# Editing a minibinder against a DUF5712 family protein

The starting design is a helical minibinder of 94 residues that sets its second and third helices against a DUF5712 family protein from Cytophagales. All structures and outcomes here come from computation, so they are plausible predictions that no experiment has checked.

Target sequence: MNIKVSSSEKGNNKGSSQQLVDYLNKENENKDFDTYRHFFSHTEDMVTRYEVQTTIDSNHRKLSKTDSKFFMLTLSPSEHELRHIKCNEKALRDYTREVMNAYAANFNKGLKGEDLVWFGKIEEHRVDKKTKIQKPGLHWHVHVIVSRRDKQQMYKLSPQSNHRNTTMGAVKGGFDRNVLRERSEEVFDNLFQYERAWKDSFLYQNTLKNGSTREKDRIRTITTVHNPVSSRSGAILLGKISAALAQVSDEADREEAKRRRRRERGEEEDLGFQM

Starting design: MSEEDIIKLLEVNEKVSKKIKEISELAKKVKPDEDKELREILDNALVVLYQIKKMIEEGKSKEEVIEKLRFSAQVYKNNPFIYKIIKSLLRDLE

Computed backbone of the complex, before any changes:
């Protein structure tokens, strides 16, 4: 599963949503009512592009002309994930609703997806930007347009958190995109009983790309020594190893403090720090 | 919810079901490649009608249905075909 958070695919997110909404609806041009990929919401399976635009564009209380009004998420299942759910439209709607629960919760305001103003759209095809030819294989994905304001317009919610811990911010602690990605993977695996391989997990991939030397070495040790089959098994082992290493570090810190007090009194030779 | 409100909602749901049938039959006669604009108008009318039908069948109150219809009237104020349908349903409930 790949989750991308962006300002907008088309137009800008400081004005009307019309250009983005029309772009997302473009796949429906040659479909009839029974074959439409309708916009959907937390509660509705069918919403028109006009309702989407009107709802998003009217939900901007106390936002200035220069403020972002809405954001876009792109939910891109892997080919293996799409095969597992058999490209089922209802499955993707149900998944998107659970991801939006995780998105809402990530603001730490007690919010759920039903408290937000958002709309999803399933897209079946990707076009290669250079050749203009449809890409081969399974490329079903979900676009989500989400308002910066919650449904009750109590909060200003941005997934583009450059905010440090501030006393005057709209959201303290900020929105964490890695938490969203991790929880969105867990949601897929739990909802669809998907046995994710350890090396395909976000935890594995992100740690090897962006982790510290120590974090990378833990992941390599788990992979080489234990060779866990699933993401869940690998995450459990990582938690056990990290807790054991934290306990050893605390014991070493206590022994160093004890040796320091003895040196101050002249009671022992310095044996050095082992780890 | 009053017995009068339940009767009104059931009568509106019957009217909505008839309108869905009529518009669906009309949409079958409109080829997508000949008149894309008319086809989208008919399909959007079907979405609105299905939304109202679902609300009534899920047991939403008369006030909740009226609120949705008033919002939909704003969305479609520049579409005479859809707007007329919405206003007709509002008159039956208000």
């Amino acid at each position: 599963m790949n989750i991308k958070v962006s300002s907008s695919e088309k137009g800008n997110n400081k004005g009307s949503s019309q250009q983005l909404v029309d772009y997302l609806n473009k796949e429906n041009e040659n479909k009839d009512f029974d074959t439409y990929r309708h916009f959907f919401s937390h509660t509705e399976d069918m919403v028109t592009r006009y309702e989407v635009q009107t709802t998003i564009d009217s939900n901007h209380r106390k936002l200035s002309k220069t403020d972002s009004k809405f954001f876009m998420l792109t939910l891109s299942p892997s080919e293996h994930e799409l095969r597992h759910i058999k490209c089922n439209e209802k499955a993707l709607r149900d998944y998107t609703r659970e991801v939006m629960n995780a998105y809402a919760a990530n603001f730490n305001k007690g919010l759920k997806g039903e408290d937000l103003v958002w709309f999803g759209k399933i897209e079946e095809h990707r076009v290669d930007k250079k050749t203009k030819i449809q890409k081969p294989g399974l490329h079903w994905h979900v676009h989500v347009i989400v308002s910066r304001r919650d449904k009750q317009q109590m909060y200003k919610l941005s997934p583009q958190s450059n905010h440090r811990n501030t006393t005057m911010g709209a959201v303290k602690g900020g929105f964490d995109r890695n938490v969203l990605r991790e929880r969105s993977e867990e949601v897929f695996d739990n909802l669809f009983q998907y046995e994710r391989a350890w090396k395909d997990s976000f935890l594995y991939q992100n740690t090897l790309k962006n982790g510290s030397t120590r974090e990378k070495d833990r992941i390599r040790t788990i992979t080489t020594v234990h060779n866990p089959v699933s993401s869940r098994s690998g995450a459990i082992l990582l938690g056990k190893i990290s807790a054991a290493l934290a306990q050893v570090s605390d014991e070493a810190d206590r022994e160093e403090a004890k040796r320091r007090r003895r040196r101050e009194r002249g009671e022992e030779e310095d044996l050095g720090f082992q780890m | 919810m009053s017995e009068e409100d339940i009767i009104k909602l059931l009568e509106v749901n019957e009217k909505v079901s008839k309108k869905i049938k009529e518009i669906s039959e009309l949409a079958k006669k409109v080829k997508p490649d000949e008149d894309k604009e008319l086809r989208e108008i008919l399909d959007n009318a079907l979405v609105v009608l299905y939304q109202i039908k679902k609300m009534i069948e899920e047991g939403k109150s008369k006030e909740e249905v009226i609120e949705k219809l008033r919002f939909s009237a704003q969305v479609y104020k520049n579409n005479p075909f859809i707007y007329k349908i919405i206003k007709s349903l509002l008159r039956d409930l208000e």

Helix 2 supplies most of the interface. Binder Asp43, Leu46, Val47 and Tyr50 gather around target Phe33, and the last two also reach target Met46. Polar contacts flank this greasy patch: binder Glu40 forms a salt bridge with target Arg49, while binder Gln51 hydrogen-bonds to target Glu51 and the backbone of target Met46. From helix 3, binder Lys68, Phe71, Val75 and Tyr76 cover a neighbouring surface made of target Thr48, Tyr50, Glu51 and Thr54.

Each mutant is made from the best design so far, called the parent, and is judged against it. Edits always refer to the binder.

1. Glu40Thr/Gln51Tyr is predicted to impair binding severely. In the parent, these helix 2 positions provide the salt bridge to target Arg49 and the hydrogen bonds to target Met46 and Glu51. Threonine has no charge, and tyrosine is much bulkier than glutamine, so either edit could be responsible. The mutant cannot be placed reliably on the target, which leaves its contacts unknown.

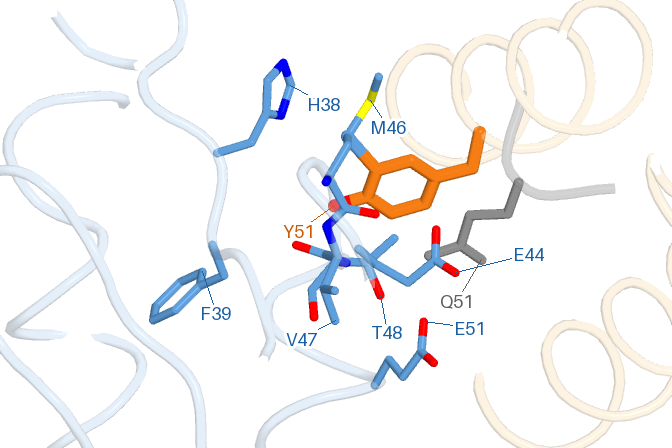
Gln51Tyr, with the old side chain in gray, the new one in orange and target residues, including Met46 and Glu51, in blue. Each close-up shows one of several predicted models, with close polar atoms joined by dashes; the text follows the consensus of the predictions, so the two can differ.

2. Asp43Met leaves predicted binding about the same and is not kept. Like the aspartate, methionine lies against target Phe33 and Tyr36, but it gives up the hydrogen bond to the latter. Binder Arg39 gains one to the backbone of target Lys31. The original bond therefore seems dispensable, or at least replaceable.

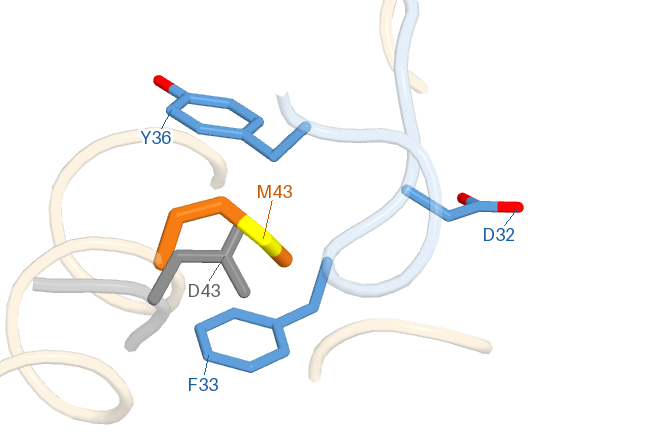
Asp43Met beside target Asp32, Phe33 and Tyr36.

3. Glu40Leu/Gln51His is predicted to impair binding greatly. As with the first mutant, no trustworthy arrangement of the complex emerges. Leucine cannot balance the charge of target Arg49, and a histidine ring may not reach both of the glutamine's hydrogen-bond partners. The paired edits leave open which position matters more.

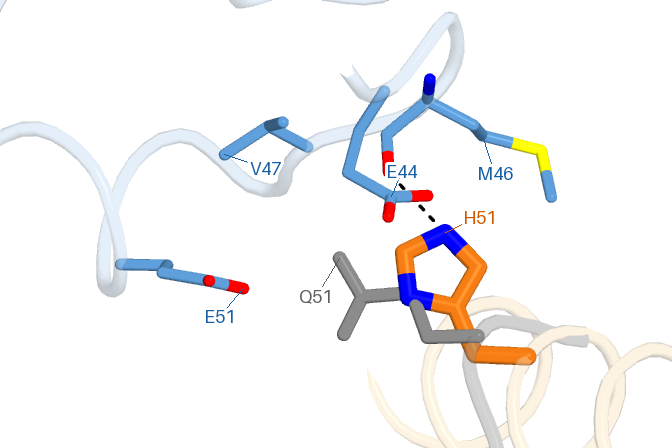
Gln51His with target Glu44, Met46, Val47 and Glu51.

4. Val75Arg, on helix 3, is predicted to impair binding. Valine nestles against target Tyr50, Glu51 and Thr54; arginine forms a salt bridge with that glutamate but leaves the threonine. Binder Lys54 gains a bridge to target Asp45, yet other contacts disappear, including the hydrogen bond from binder Gln51 to target Glu51. The long side chain may compete for the glutamate and shift the binder.

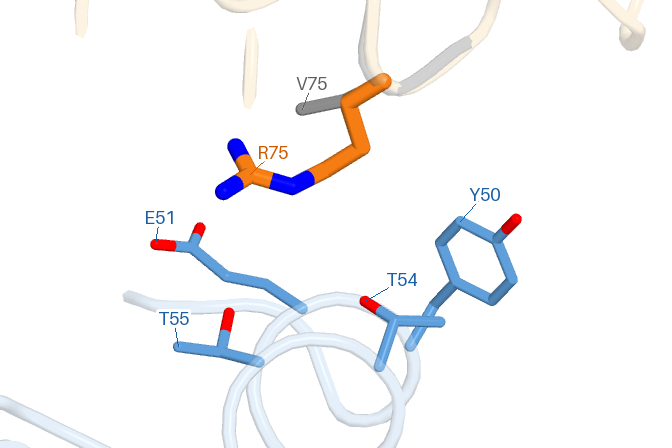
Val75Arg near target Tyr50, Glu51 and Thr54, with the old binder overlaid on the new pose.

5. Val47Tyr/Tyr50Phe is predicted to impair binding sharply. In the middle of helix 2, the new Tyr47 keeps the valine's neighbours and hydrogen-bonds to target Glu51 and the target Met46 backbone, while binder Gln51 loses those same two bonds. The new Phe50 still touches target Phe33 but no longer target Met46. The larger residue at 47 plausibly crowds out the glutamine, although neither edit is tested alone.

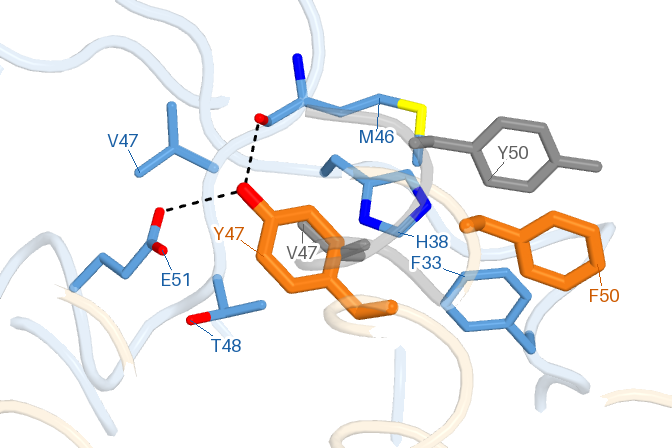
Val47Tyr/Tyr50Phe among target Phe33, Met46, Thr48 and Glu51.

6. With Lys87Met, predicted binding is essentially unchanged. Neither side chain makes a lasting contact with the target from this spot on helix 4, so removing the charge has no evident bearing on the interface. The starting design remains the parent.

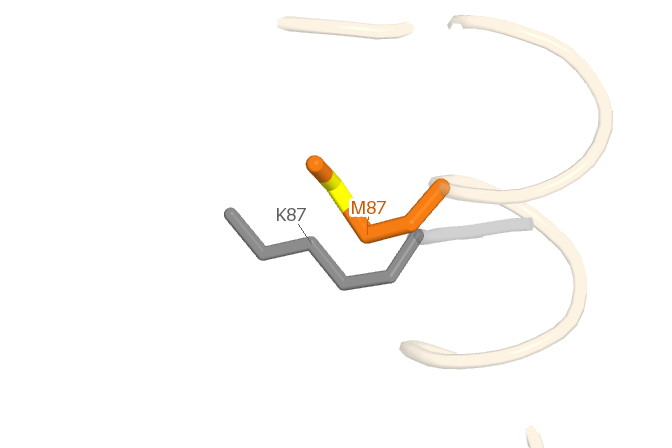
Lys87Met, with no target residue near enough to draw.

7. Phe71Val is predicted to be roughly neutral for binding and is set aside. The phenylalanine on helix 3 rests on target Glu51 and Thr54, contacts that the shorter valine loses. Binder Lys54 also trades its hydrogen bond to target Thr43 for a salt bridge with target Asp45. Perhaps the ring gains little from such polar neighbours, or the new bridge offsets its loss.

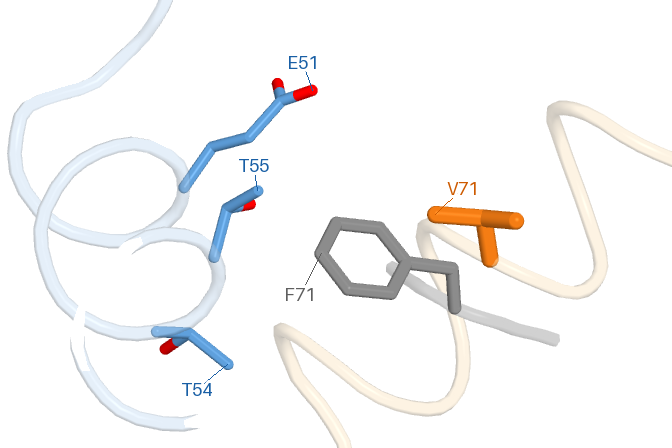
Phe71Val opposite target Glu51, Thr54 and Thr55.

8. Gln51Lys is predicted to impair binding severely. Lysine keeps the bond to the target Met46 backbone and forms salt bridges with target Glu44 and Glu51, which looks attractive. Against that, binder Val47 loses touch with target Val47, and binder Lys54 loses its bond to target Thr43. These contacts do not readily explain so large a drop. Still, this single edit suggests that the site suits glutamine's neutral amide, possibly because a charged group is costlier to remove from water.

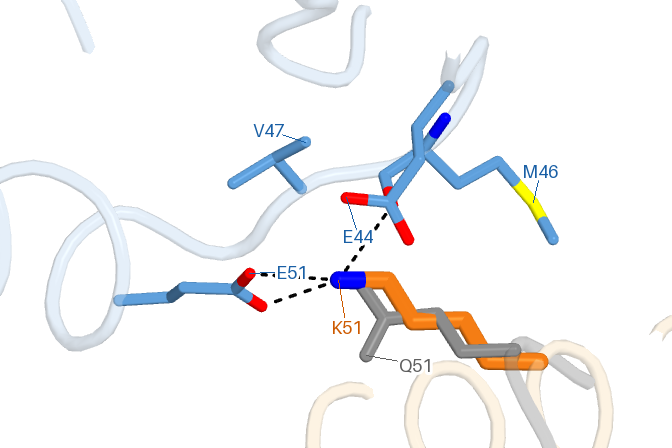
Gln51Lys with target Glu44, Met46, Val47 and Glu51.

9. Glu40Ile/Asp43Pro is predicted to impair binding. Isoleucine only grazes target Arg49 and Tyr50, and the salt bridge is gone. Proline stays against target Phe33 and Tyr36 without the aspartate's hydrogen bond, while binder Val47 and Tyr50 both come away from target Phe33. Lacking a backbone NH, proline may distort helix 2, but its effect cannot be separated from that of the isoleucine.

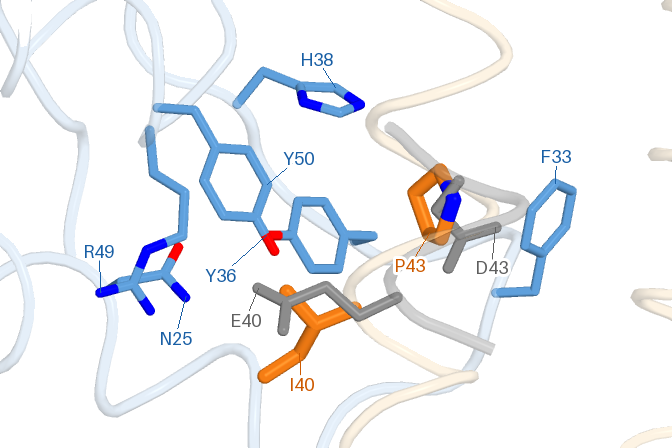
Glu40Ile/Asp43Pro facing target Phe33, Tyr36, Arg49 and Tyr50.

10. Arg39His/Lys68Leu is predicted to impair binding by a wide margin. On helix 3, leucine forfeits the salt bridge to target Glu51. On helix 2, histidine meets target Phe33 and Tyr36, whereas arginine leans on target Asp32. Target Phe33 also exchanges binder Leu46, Val47 and Tyr50 for binder Ala27 and Leu42. The cost could come from this rearranged packing, the missing charge pair or both.

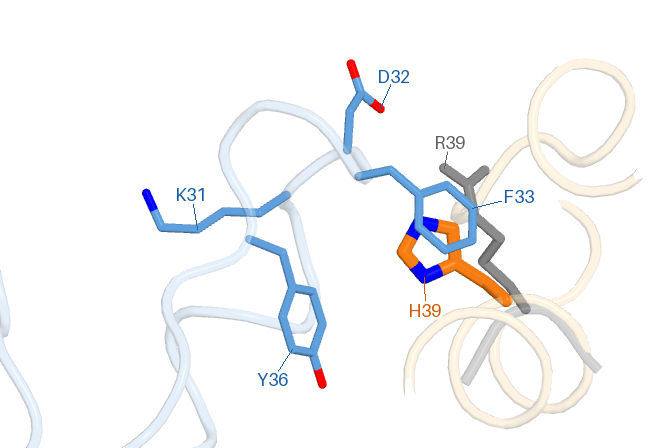
Arg39His beside target Lys31, Asp32, Phe33 and Tyr36.

11. Lys21Glu/Asp43Tyr is predicted to improve binding, and both edits pass into the new parent. Tyrosine keeps the contacts with target Phe33 and Tyr36, adds target Asp32, and hydrogen-bonds to the target Phe33 backbone in place of the old bond to target Tyr36. Binder Arg39 moves from target Asp32 to the target Lys31 backbone. A ring with a polar tip seems well matched to aromatic neighbours beside an available backbone group. Position 21, on helix 1, has no steady target contact before or after, so tyrosine is the likelier contributor, though no mutant isolates it.

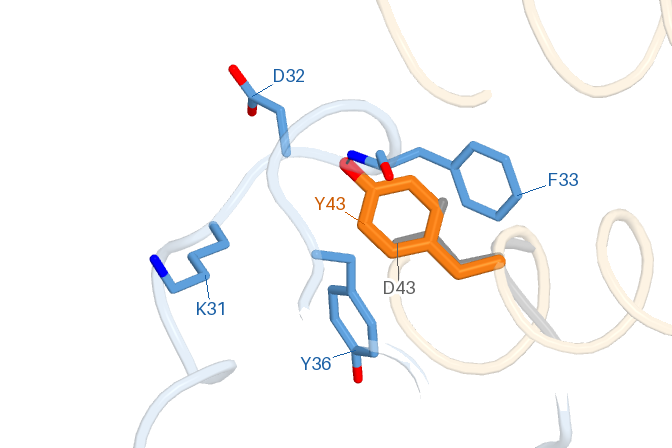
Asp43Tyr with target Lys31, Asp32, Phe33 and Tyr36.

12. Asn44Asp makes little difference to predicted binding and is not carried forward. The helix 2 asparagine touches target Thr48 and Tyr50, while aspartate retains only the threonine. The two side chains are nearly the same size, which may be why the added charge is tolerated.

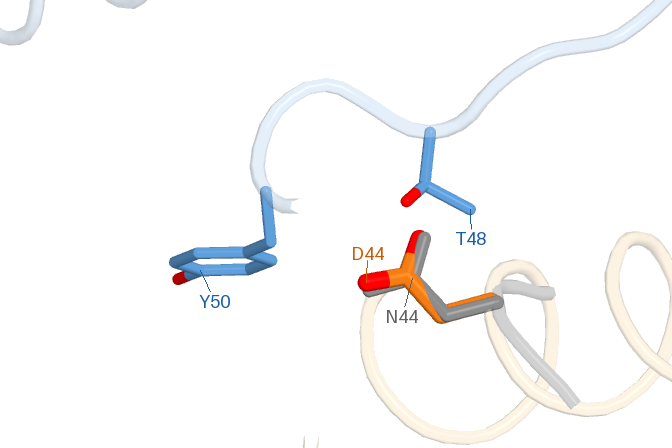
Asn44Asp next to target Thr48 and Tyr50.

13. Tyr76Phe is predicted to improve binding, and this mutant becomes the parent. The helix 3 tyrosine hydrogen-bonds to target Thr48 and lies against target Tyr50; phenylalanine has no hydroxyl and simply packs against both. A hydrogen bond at an interface must repay the loss of bonds to water. This one may fall short, leaving a plain ring the better fit.

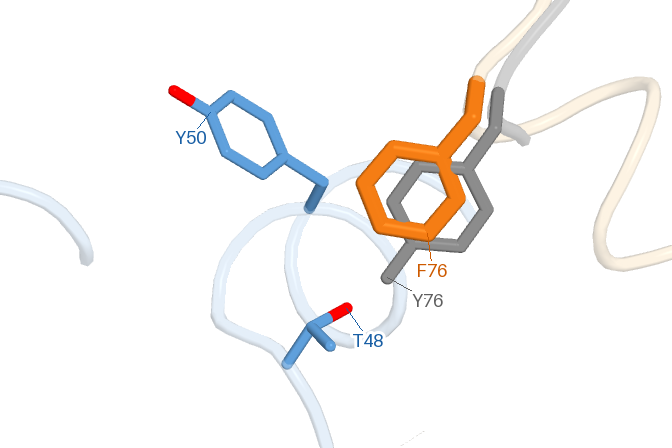
Tyr76Phe against target Thr48 and Tyr50.

14. Lys36Pro is predicted to have little effect on binding, so the parent stands. Lysine only brushes target Glu29, and proline makes no persistent contact. The position lies near the start of helix 2, where proline is generally easier to accommodate than in the middle of a helix.

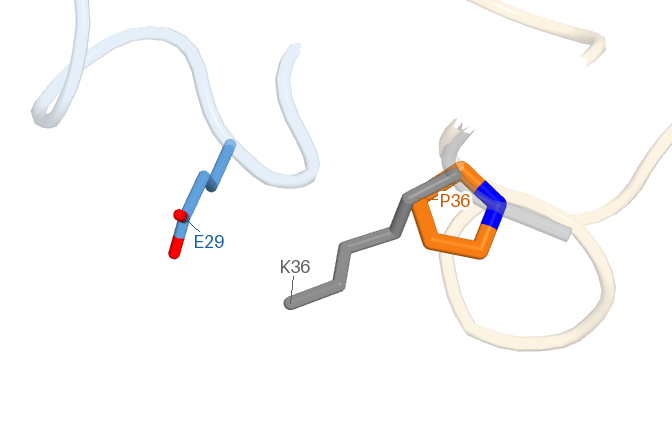
Lys36Pro near target Glu29.

15. For Pro32Val/Lys36Glu, predicted binding stays about level with the parent, and neither edit is kept. Valine, in a binder loop, turns a glancing contact with target Asn30 into a steady one. Glutamate hydrogen-bonds to that asparagine's backbone, replacing the lysine's faint touch on target Glu29. These contacts at the rim may be too exposed to water to add much.

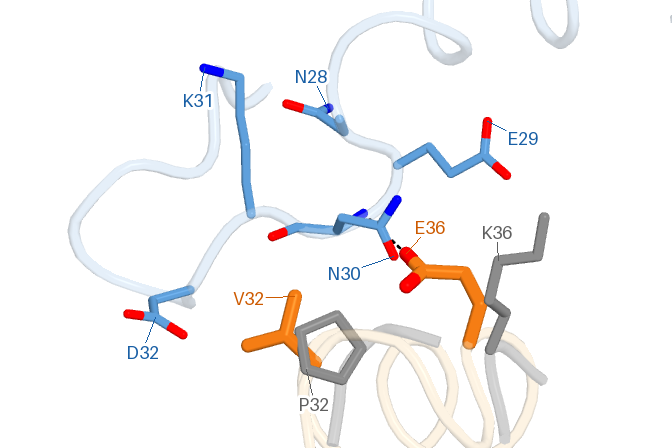
Pro32Val/Lys36Glu alongside target Glu29, Asn30 and Lys31.

The best design overall is mutant 13, which carries Lys21Glu/Asp43Tyr/Tyr76Phe. It is predicted to bind better than the starting design, and its interface is modelled with confidence.

Final design: MSEEDIIKLLEVNEKVSKKIEEISELAKKVKPDEDKELREILYNALVVLYQIKKMIEEGKSKEEVIEKLRFSAQVFKNNPFIYKIIKSLLRDLE

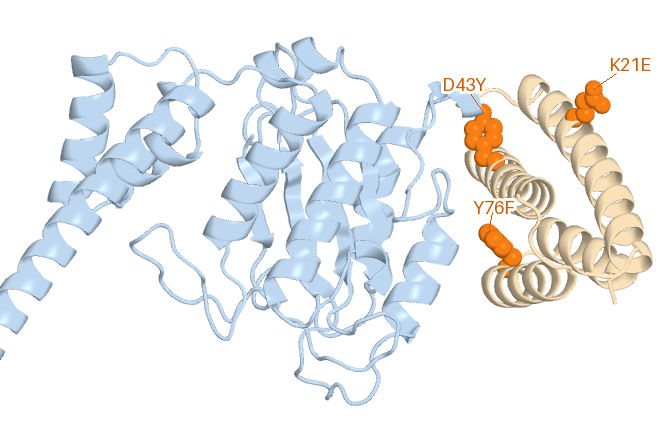
The whole final complex, with the target in pale blue, the binder in pale orange and the side chains that differ from the start as orange spheres.

Against this target, the predictions favor a hydrophobic cradle for target Phe33, built from binder Tyr43, Leu46, Val47 and Tyr50. Position 43 accepts methionine, but its tyrosine, introduced together with Lys21Glu, accompanies a predicted gain. Over target Thr48 and Tyr50, they favor phenylalanine at binder position 76, with a compact valine beside it at 75.

They also favor preserving the polar contacts, most clearly the neutral amide of binder Gln51 between target Met46 and Glu51. An acid at binder position 40 for target Arg49 and a base at binder position 68 for target Glu51 look worth keeping too, although that evidence comes only from paired edits. Binder positions 32, 36, 44, 71 and 87 tolerate the replacements tried without predicted benefit.

The edits to avoid are lysine at binder position 51 and arginine at 75 and, less certainly, rings at 51 or 47, histidine at 39 and proline at 43. Near target Glu51 in particular, the predictions favor keeping the existing fit over adding another salt bridge or hydrogen bond.